Mutational analysis of a nanobody designed against a PIN domain-containing protein

Target, a PIN domain-containing protein from Bacillota: MEYISSDTNVWIDFSVIGRTELPFRLPYTYIMNSDAIDDELLSPVGLCSELLRCGLVSVDLTIEEFDLAEEFGPRYPQLSIYDRIALAIAKVRKIVLLTGDGALRKAAKCESTLRRRQLQRLP

Starting nanobody (VHH): QVQLQESGGGLVQAGGSLRLSCAASGRTSGIYVMGWFRQAPGKEREFVATIKALSSKTYYTDSVKGRFTISRDNAKNTVYLQMNSLKPDDTAVYYCAARLVGSSEPTTLESFAYWGQGTQVTVSS

Co-folded model of the target and the binder:
């Protein structure tokens, strides 16, 4: 089973077109941090419950993910805290990040490239 | 291992204000939720207010909404409880509590692993 970290706007977008079930027809498991679910999937009413019923998995942060999300603040000040959390989960768990946000996609690309180059340069 | 130290308790007249502080020390990386619980004589410890570290989202028990404000230092490791319009029913020992790893239950007493020694708040009529 392949896991995907997702930002909030993806699910709001599918809700707007009335097709929240479509991503769940694919052979992936979508995960979001419990705070992002609780704080951002408030509207429309019932969206959170529908996504969980369809198979969205709520996860808690590890300490490593928490610390990395804090480091992303000064590094990517344009990202919301929930975007930084989704990015941290994707990076630590080495899974794909699902987003329609260009700034978040750019940050994800930078984190993959930067990490690999730093490992190559270590003494 | 996290150590929590409360301060700011004391005696105040009804209608008055107090500000509680809780400083965390030791292994403080990844403190996910901090907050306050209280225990009046002869009663069980009850939730008062908590704050999530990353989102700054706050939670309050109904009896303190509009009167108490929880906040966290942006440098982290310290939370405050501003208590206004105090009532005799607010008399209790106030305990700081912390959780290092995330949980979906930011108000449940059982999810908090670290506790301070408590600070007494007494509200006289």
């Amino acid at each position: 089973m392949e896991y995907i970290s997702s930002d909030t706007n993806v699910w709001i977008d599918f809700s707007v077109i009335g097709r929240t079930e479509l991503p769940f027809r694919l052979p992936y498991t979508y995960i979001m941090n419990s705070d992002a679910i609780d704080d951002e999937l408030l509207s429309p009413v019932g969206l959170c419950s529908e996504l969980l019923r369809c198979g969205l998995v709520s996860v808690d942060l590890t300490i490593e993910e928490f610390d990395l999300a804090e480091e992303f603040g000064p590094r990517y000040p344009q990202l919301s805290i929930y975007d930084r959390i989704a990015l941290a989960i994707a990076k630590v768990r080495k899974i794909v990040l699902l987003t329609g946000d260009g700034a978040l996609r750019k940050a994800a690309k930078c984190e993959s490239t930067l990490r690999r180059r730093q490992l190559q340069r270590l003494p | 291992q996290v150590q929590l130290q409360e301060s700011g308790g004391g005696l105040v007249q009804a209608g008055g204000s107090l500000r509680l502080s809780c400083a965390a020390s030791g292994r403080t990386s990844g403190i996910y939720v901090m907050g306050w619980f209280r225990q009046a004589p002869g009663k069980e410890r009850e939730f008062v207010a908590t704050i999530k570290a990353l989102s700054s989202k706050t939670y309050y028990t109904d009896s303190v909404k509009g009167r108490f404000t929880i906040s966290r230092d942006n440098a982290k490791n310290t939370v405050y409880l501003q208590m206004n319009s105090l009532k005799p029913d607010d008399t209790a020992v106030y305990y700081c509590a912390a959780r290092l790893v995330g949980s979906s239950e930011p108000t449940t007493l059982e999810s908090f692993a670290y506790w301070g020694q408590g600070t007494q708040v007494t509200v006289s009529s």

Residues are numbered sequentially along each chain, not by an antibody scheme. The site on the target is mostly helical, with a loop running through Asp60, Leu61 and Thr62. It combines nonpolar and aromatic side chains (Ile63, Phe66, Ala69, Ile81, Tyr82, Ile85) with Ser34 and several acids (Asp35, Asp38, Asp39, Asp67, Glu70). All structures and outcomes described here are computed predictions, with no affinity measurements behind them.

In the starting binder, Ser29 and Tyr32 of CDR1 hydrogen bond to target Asp67 and Asp35, respectively. In CDR2, Lys52 and Lys57 form salt bridges with target Asp35 and Asp39, while Ala53, Leu54 and Ser55 lie along the surface around target Phe66 and Tyr82. Val101 of CDR3 meets target Ile63, and framework Lys76 pairs with target Glu70. Each trial mutates the best design so far, called the reference, and is judged against it.

Trial 1, I31L/S55T, is expected to help binding. Binder residue 31 in CDR1 only grazes target Phe66 as either isoleucine or leucine. In CDR2, Thr55 rests on target Tyr82 as serine did, while nearby Lys57 loses its packing against target Asp39. The added methyl group of threonine may suit the aromatic ring, but the effects of the two mutations cannot be separated. Both enter the reference.

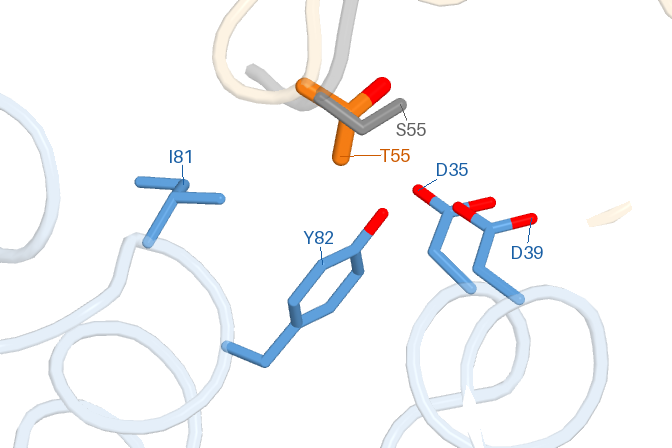
S55T with target Asp35, Asp39, Ile81 and Tyr82; in close-ups the old side chain is gray, the new one orange and the target's residues blue. Here and below, any dashes link polar atoms that lie close in one sampled model; the discussion ignores those that don't recur across predictions.

In trial 2, S29L/G102L is expected to hurt greatly. The variant cannot be placed reliably on the target, so its contacts are unknown. Leucine lacks the hydroxyl with which binder Ser29 bonds to target Asp67, and it adds bulk in CDR3, where Gly102 brushes target Asp60. Either change could be responsible, and neither is kept.

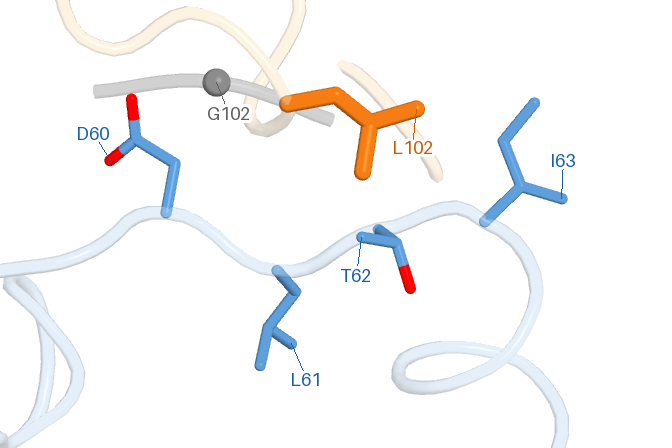
G102L beside target Asp60, Leu61, Thr62 and Ile63.

Trial 3 introduces L54E/L100V, which is expected to hurt severely. In the reference, binder Leu54 nestles among target Phe66, Ala69, Glu70, Ile81 and Ile85, whereas Leu100 of CDR3 hardly reaches target Ile63. No dependable model of the new complex emerges. A carboxylate in a largely nonpolar pocket, next to another acid, is a plausible cause, although L100V may contribute.

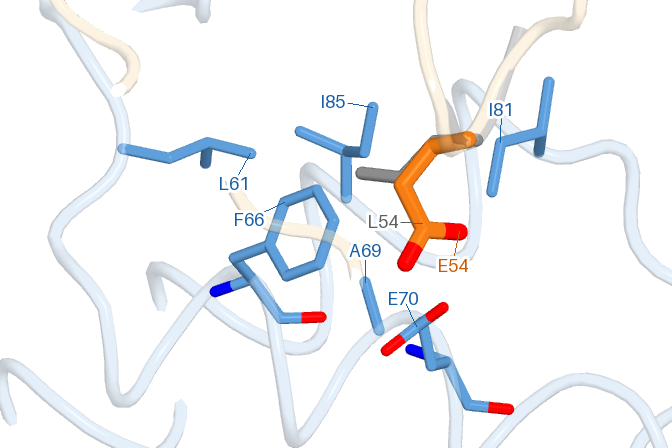
L54E laid onto the earlier design's pose, with target Leu61, Phe66, Ala69, Glu70, Ile81 and Ile85.

The pair in trial 4, L54I/S103H, is expected to hurt. Binder Ile54 touches the same pocket residues as leucine. In CDR3, His103 retains the backbone and side-chain hydrogen bonds that serine makes to target Asp60, and also lies against that residue. These contacts do not explain the decline; a poorer fit of the β-branched isoleucine or of the larger histidine is possible. The reference stands.

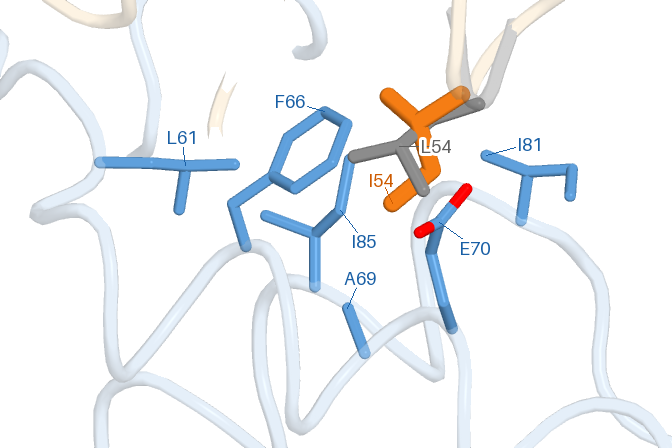
L54I among target Leu61, Phe66, Ala69, Glu70, Ile81 and Ile85.

Trial 5 makes the single mutation P106V, and it is expected to help. Neither proline nor valine at this CDR3 position has a lasting contact with the target, so the benefit is presumably indirect. Replacing proline frees a backbone torsion and restores an amide hydrogen, which might let the loop settle more favorably. Val106 joins Leu31 and Thr55 in the reference.

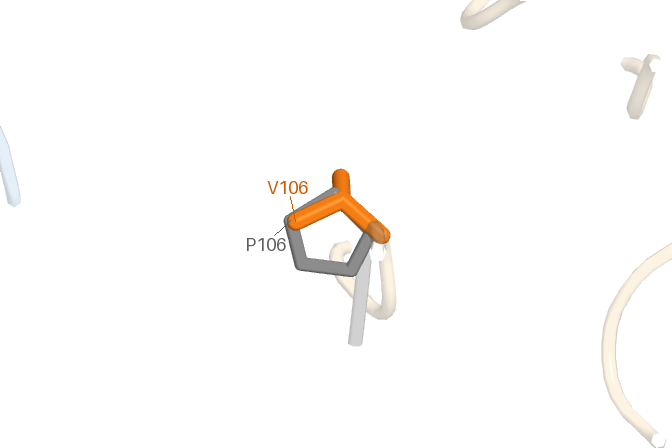
P106V, with no target residue close enough to be drawn.

V101T, in trial 6, is expected to hurt. Binder Val101 sits against target Leu61, Thr62, Ile63 and Phe66. Threonine has a similar shape but exchanges a methyl for a hydroxyl, and it gains a hydrogen bond to the backbone of target Leu61 while losing the packing against Thr62 and Ile63. In this background the new bond apparently does not repay that loss, and valine stays.

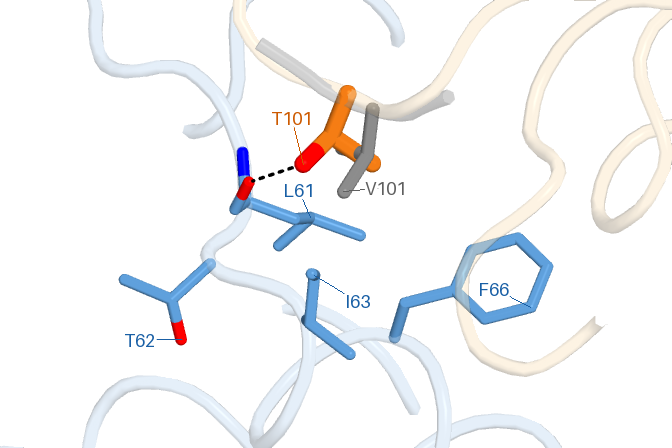
V101T with target Leu61, Thr62, Ile63 and Phe66.

Trial 7 tests V101I, a change expected to hurt. Binder Ile101 still meets target Thr62, Ile63 and Phe66, but no longer Leu61. The extra carbon may shift the side chain away from that part of the target loop, suggesting that fit counts for more here than added nonpolar surface. The mutation is dropped.

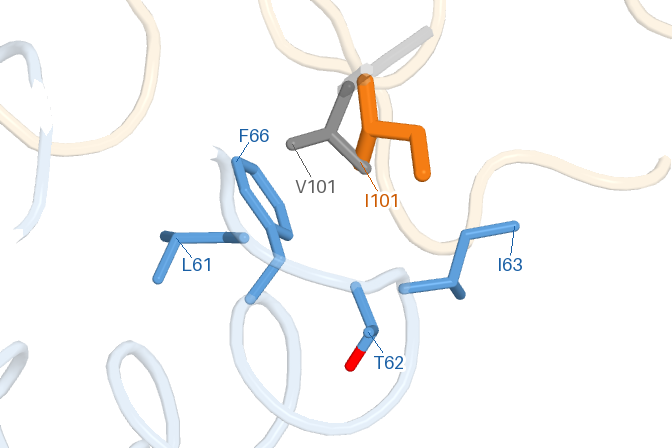
V101I with target Leu61, Thr62, Ile63 and Phe66.

In trial 8, L54Q/G102S is expected to hurt substantially, and no convincing bound arrangement is found. Glutamine brings a polar amide to the binder position that faces target Phe66, Ile81 and Ile85, where burying it would probably be costly even without a charge. Serine adds a side chain where binder Gly102 skims target Asp60 and Leu61. The share of each is unresolved.

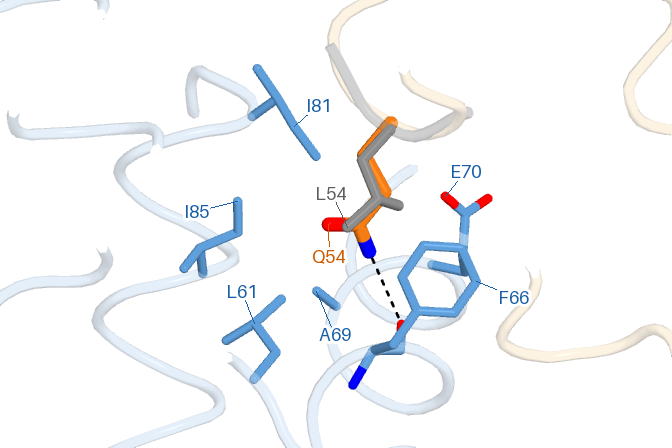
L54Q among target Leu61, Phe66, Ala69, Glu70, Ile81 and Ile85.

The mutation in trial 9, T108L, is expected to hurt greatly. This CDR3 position makes no persistent target contact before or after, yet the hydrogen bond from the backbone of binder Gly30 to target Asp67 disappears. Local contacts offer no explanation. Threonine may support the loop conformation in a way that the larger, nonpolar leucine cannot.

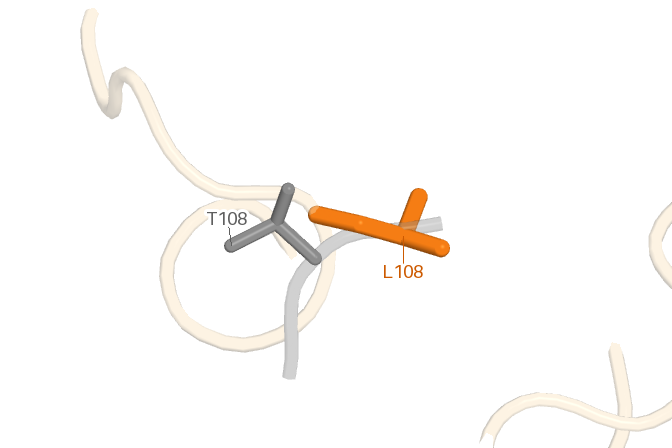
T108L, with no target residue near enough to show.

Trial 10 shortens a CDR3 side chain with L100A, which is expected to hurt. Neither residue engages the target steadily, and the one change at the interface is an added contact between binder Leu54 and target Ala69, which does not account for the result. Leu100 might instead brace the binder's own loops. It remains in the reference.

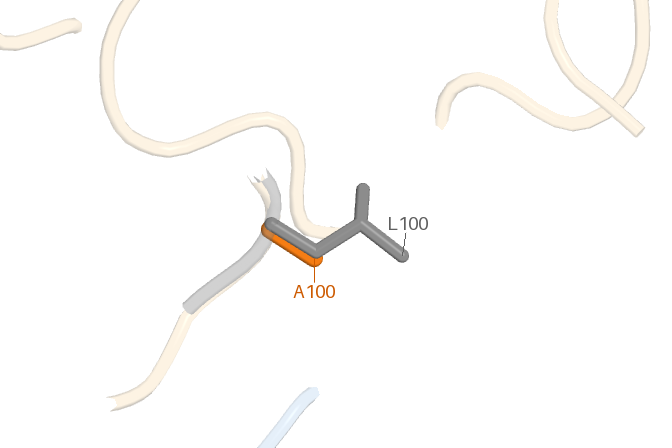
L100A, with no target residue within drawing range.

Together, the mutations of trial 11, L31I/S103N, are expected to hurt. Binder residue 31, returned to isoleucine, stays at the margin of target Phe66. Binder Asn103 forms a backbone hydrogen bond to target Asp60, which serine only grazes in the current reference, but binder Gly30 loses its bond to target Asp67. The gain in CDR3 may not offset the loss in CDR1; neither mutation can be singled out.

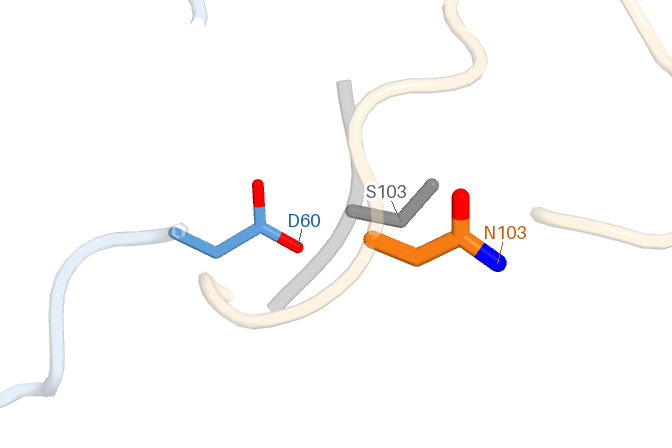
S103N beside target Asp60.

Trial 12 places lysines in CDR1 with S29K/Y32K and is expected to hurt severely. Binder Lys29 leans on target Asp67 without the hydrogen bond that serine made. Binder Lys32 forms a salt bridge with target Asp35, replacing the hydrogen bond and packing of tyrosine. Elsewhere, binder Ala53 leaves target Phe66, and the backbone of binder Ser103 bonds to target Asp60. Complementary charge seems a poor substitute here for the fit of the original pair.

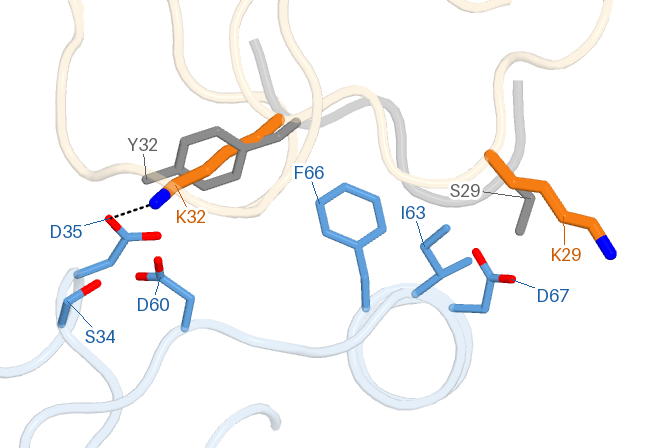
Y32K and S29K with target Ser34, Asp35, Asp60, Ile63, Phe66 and Asp67.

In trial 13, G30T/L31I is expected to hurt by a wide margin. Binder Thr30 reaches target Ile63, but the hydrogen bonds from binder positions 29 and 30 to target Asp67 are both lost. So is the packing of binder Tyr32 on target Asp35 and of binder Val101 on target Leu61. Binder Ile31 remains peripheral. Glycine may permit a CDR1 conformation that threonine resists, although L31I could share the cost.

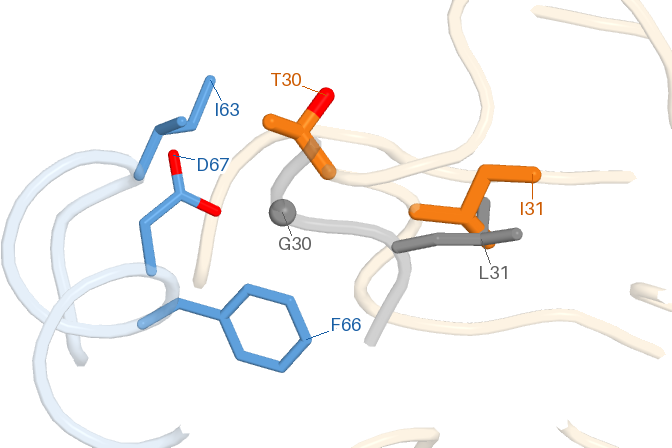
G30T and L31I with target Ile63, Phe66 and Asp67.

Trial 14 alters adjacent CDR3 residues, V101P/G102E, and is expected to hurt greatly. Binder Pro101 keeps valine's contact with target Phe66 but gives up Leu61, Thr62 and Ile63. Binder Glu102 makes only a glancing contact with target Asp60, a like charge. Lost packing and repulsion could both contribute, and a new contact between binder Leu54 and target Ala69 does not compensate.

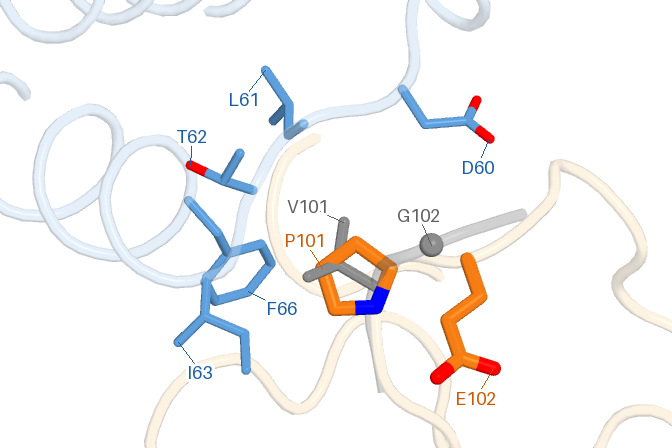
V101P and G102E with target Asp60, Leu61, Thr62, Ile63 and Phe66.

On its own in trial 15, L54K is expected to hurt severely. The binder no longer has a well-defined position on the target. Lysine could in principle pair with target Glu70, but the rest of leucine's surroundings, target Phe66, Ile81 and Ile85, are nonpolar. With no accompanying mutation, this result points directly to position 54 and suggests that the pocket accommodates a charged group poorly.

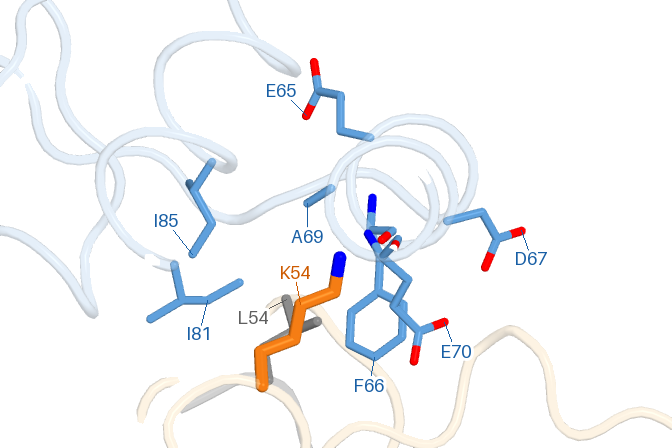
L54K laid onto the earlier design's pose, with target residues including Phe66, Glu70, Ile81 and Ile85.

Trial 16 combines L54R/G102V, which is expected to hurt substantially. The modelled complex is too uncertain for contacts to be assigned. Arginine puts a large cation in place of binder Leu54, and valine adds bulk close to target Asp60 and Leu61. The outcome agrees with the other polar replacements of Leu54, though the loss of binder Gly102 may also matter.

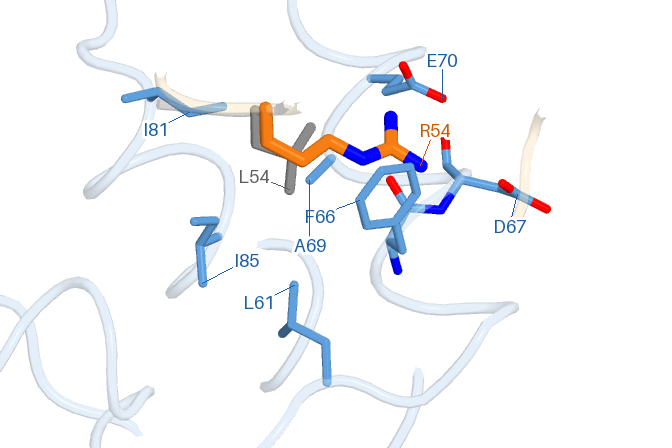
L54R laid onto the earlier design's pose, with target residues including Phe66, Glu70, Ile81 and Ile85.

In trial 17, V33A/V101T is expected to help. Binder Thr101 hydrogen bonds to the backbone of target Leu61 and now also preserves the packing against Leu61, Thr62, Ile63 and Phe66, although binder Ala53 loses contact with target Phe66. Residue 33 in CDR1 has no stable target contact as valine or alanine. Because this variant differs from that of trial 6 only by V33A, alanine makes the difference when Thr101 is present, perhaps by leaving CDR3 room to seat. Both mutations are carried forward.

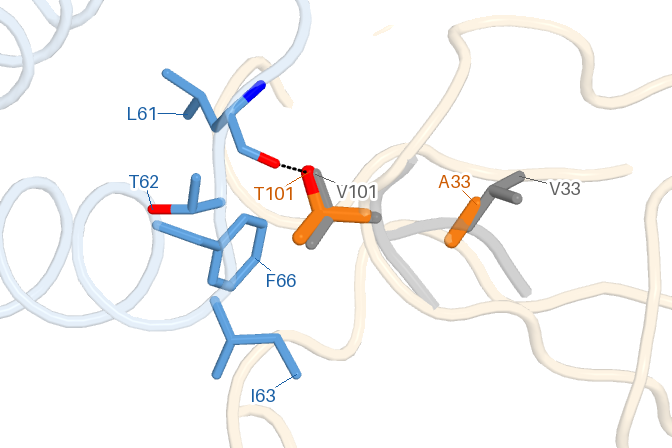
V101T and V33A with target Leu61, Thr62, Ile63 and Phe66.

Trial 18, S103T, is expected to hurt. Serine and threonine at this CDR3 position both make only marginal contact with target Asp60, leaving the difference unexplained at the interface. A β-branched residue may restrict the loop unfavorably. Serine is retained.

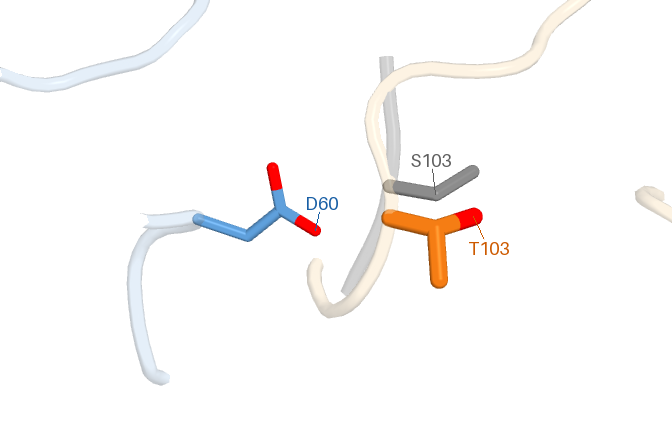
S103T beside target Asp60.

The best design overall is that of trial 17, which carries I31L/V33A/S55T/V101T/P106V and is predicted to bind far better than the starting nanobody, with a confidently modelled interface.

Final sequence: QVQLQESGGGLVQAGGSLRLSCAASGRTSGLYAMGWFRQAPGKEREFVATIKALTSKTYYTDSVKGRFTISRDNAKNTVYLQMNSLKPDDTAVYYCAARLTGSSEVTTLESFAYWGQGTQVTVSS

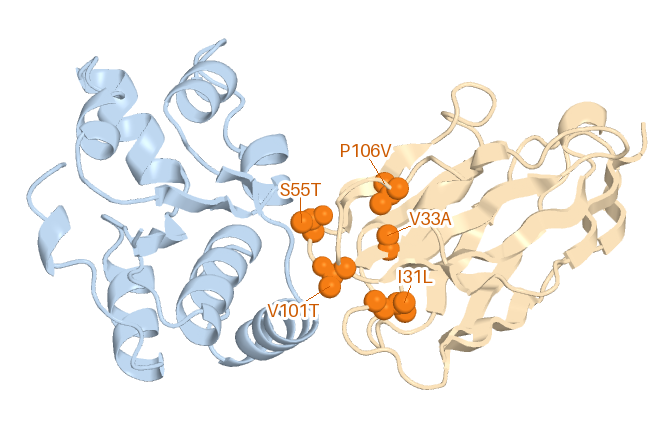
The whole final complex, with the target pale blue, the binder pale orange and the side chains that differ from the start as orange spheres.

The predictions favor a binder that covers the nonpolar surface around target Phe66 and meets the surrounding acids with well-placed polar groups. In CDR2, this means leucine at position 54 against target Phe66, Glu70, Ile81 and Ile85, accompanied by Thr55 on target Tyr82 and by Lys52 and Lys57, neither of them varied, paired with target Asp35 and Asp39. In CDR1, Ser29 and the backbone of Gly30 hydrogen bond to target Asp67, and Tyr32 offers a hydroxyl to target Asp35 and a ring to target Phe66. In CDR3, position 101 suits a small branched side chain spanning target Leu61 to Ile63 and Phe66, with threonine preferred to valine only in the design that also has binder Ala33. Away from direct contact, the models favor Leu100, Val106 and Thr108 in the binder.

The predictions argue against polar or charged residues at binder position 54, lysines in place of the Ser29 and Tyr32 pair, and isoleucine at 101. Every variant that replaces binder Gly30 or Gly102, enlarges Ser103 or puts proline at 101 also fares worse, although most of those changes come with a second mutation. Despite the acidity of the site, the predictions favor close fit and preserved hydrogen bonds over added positive charge.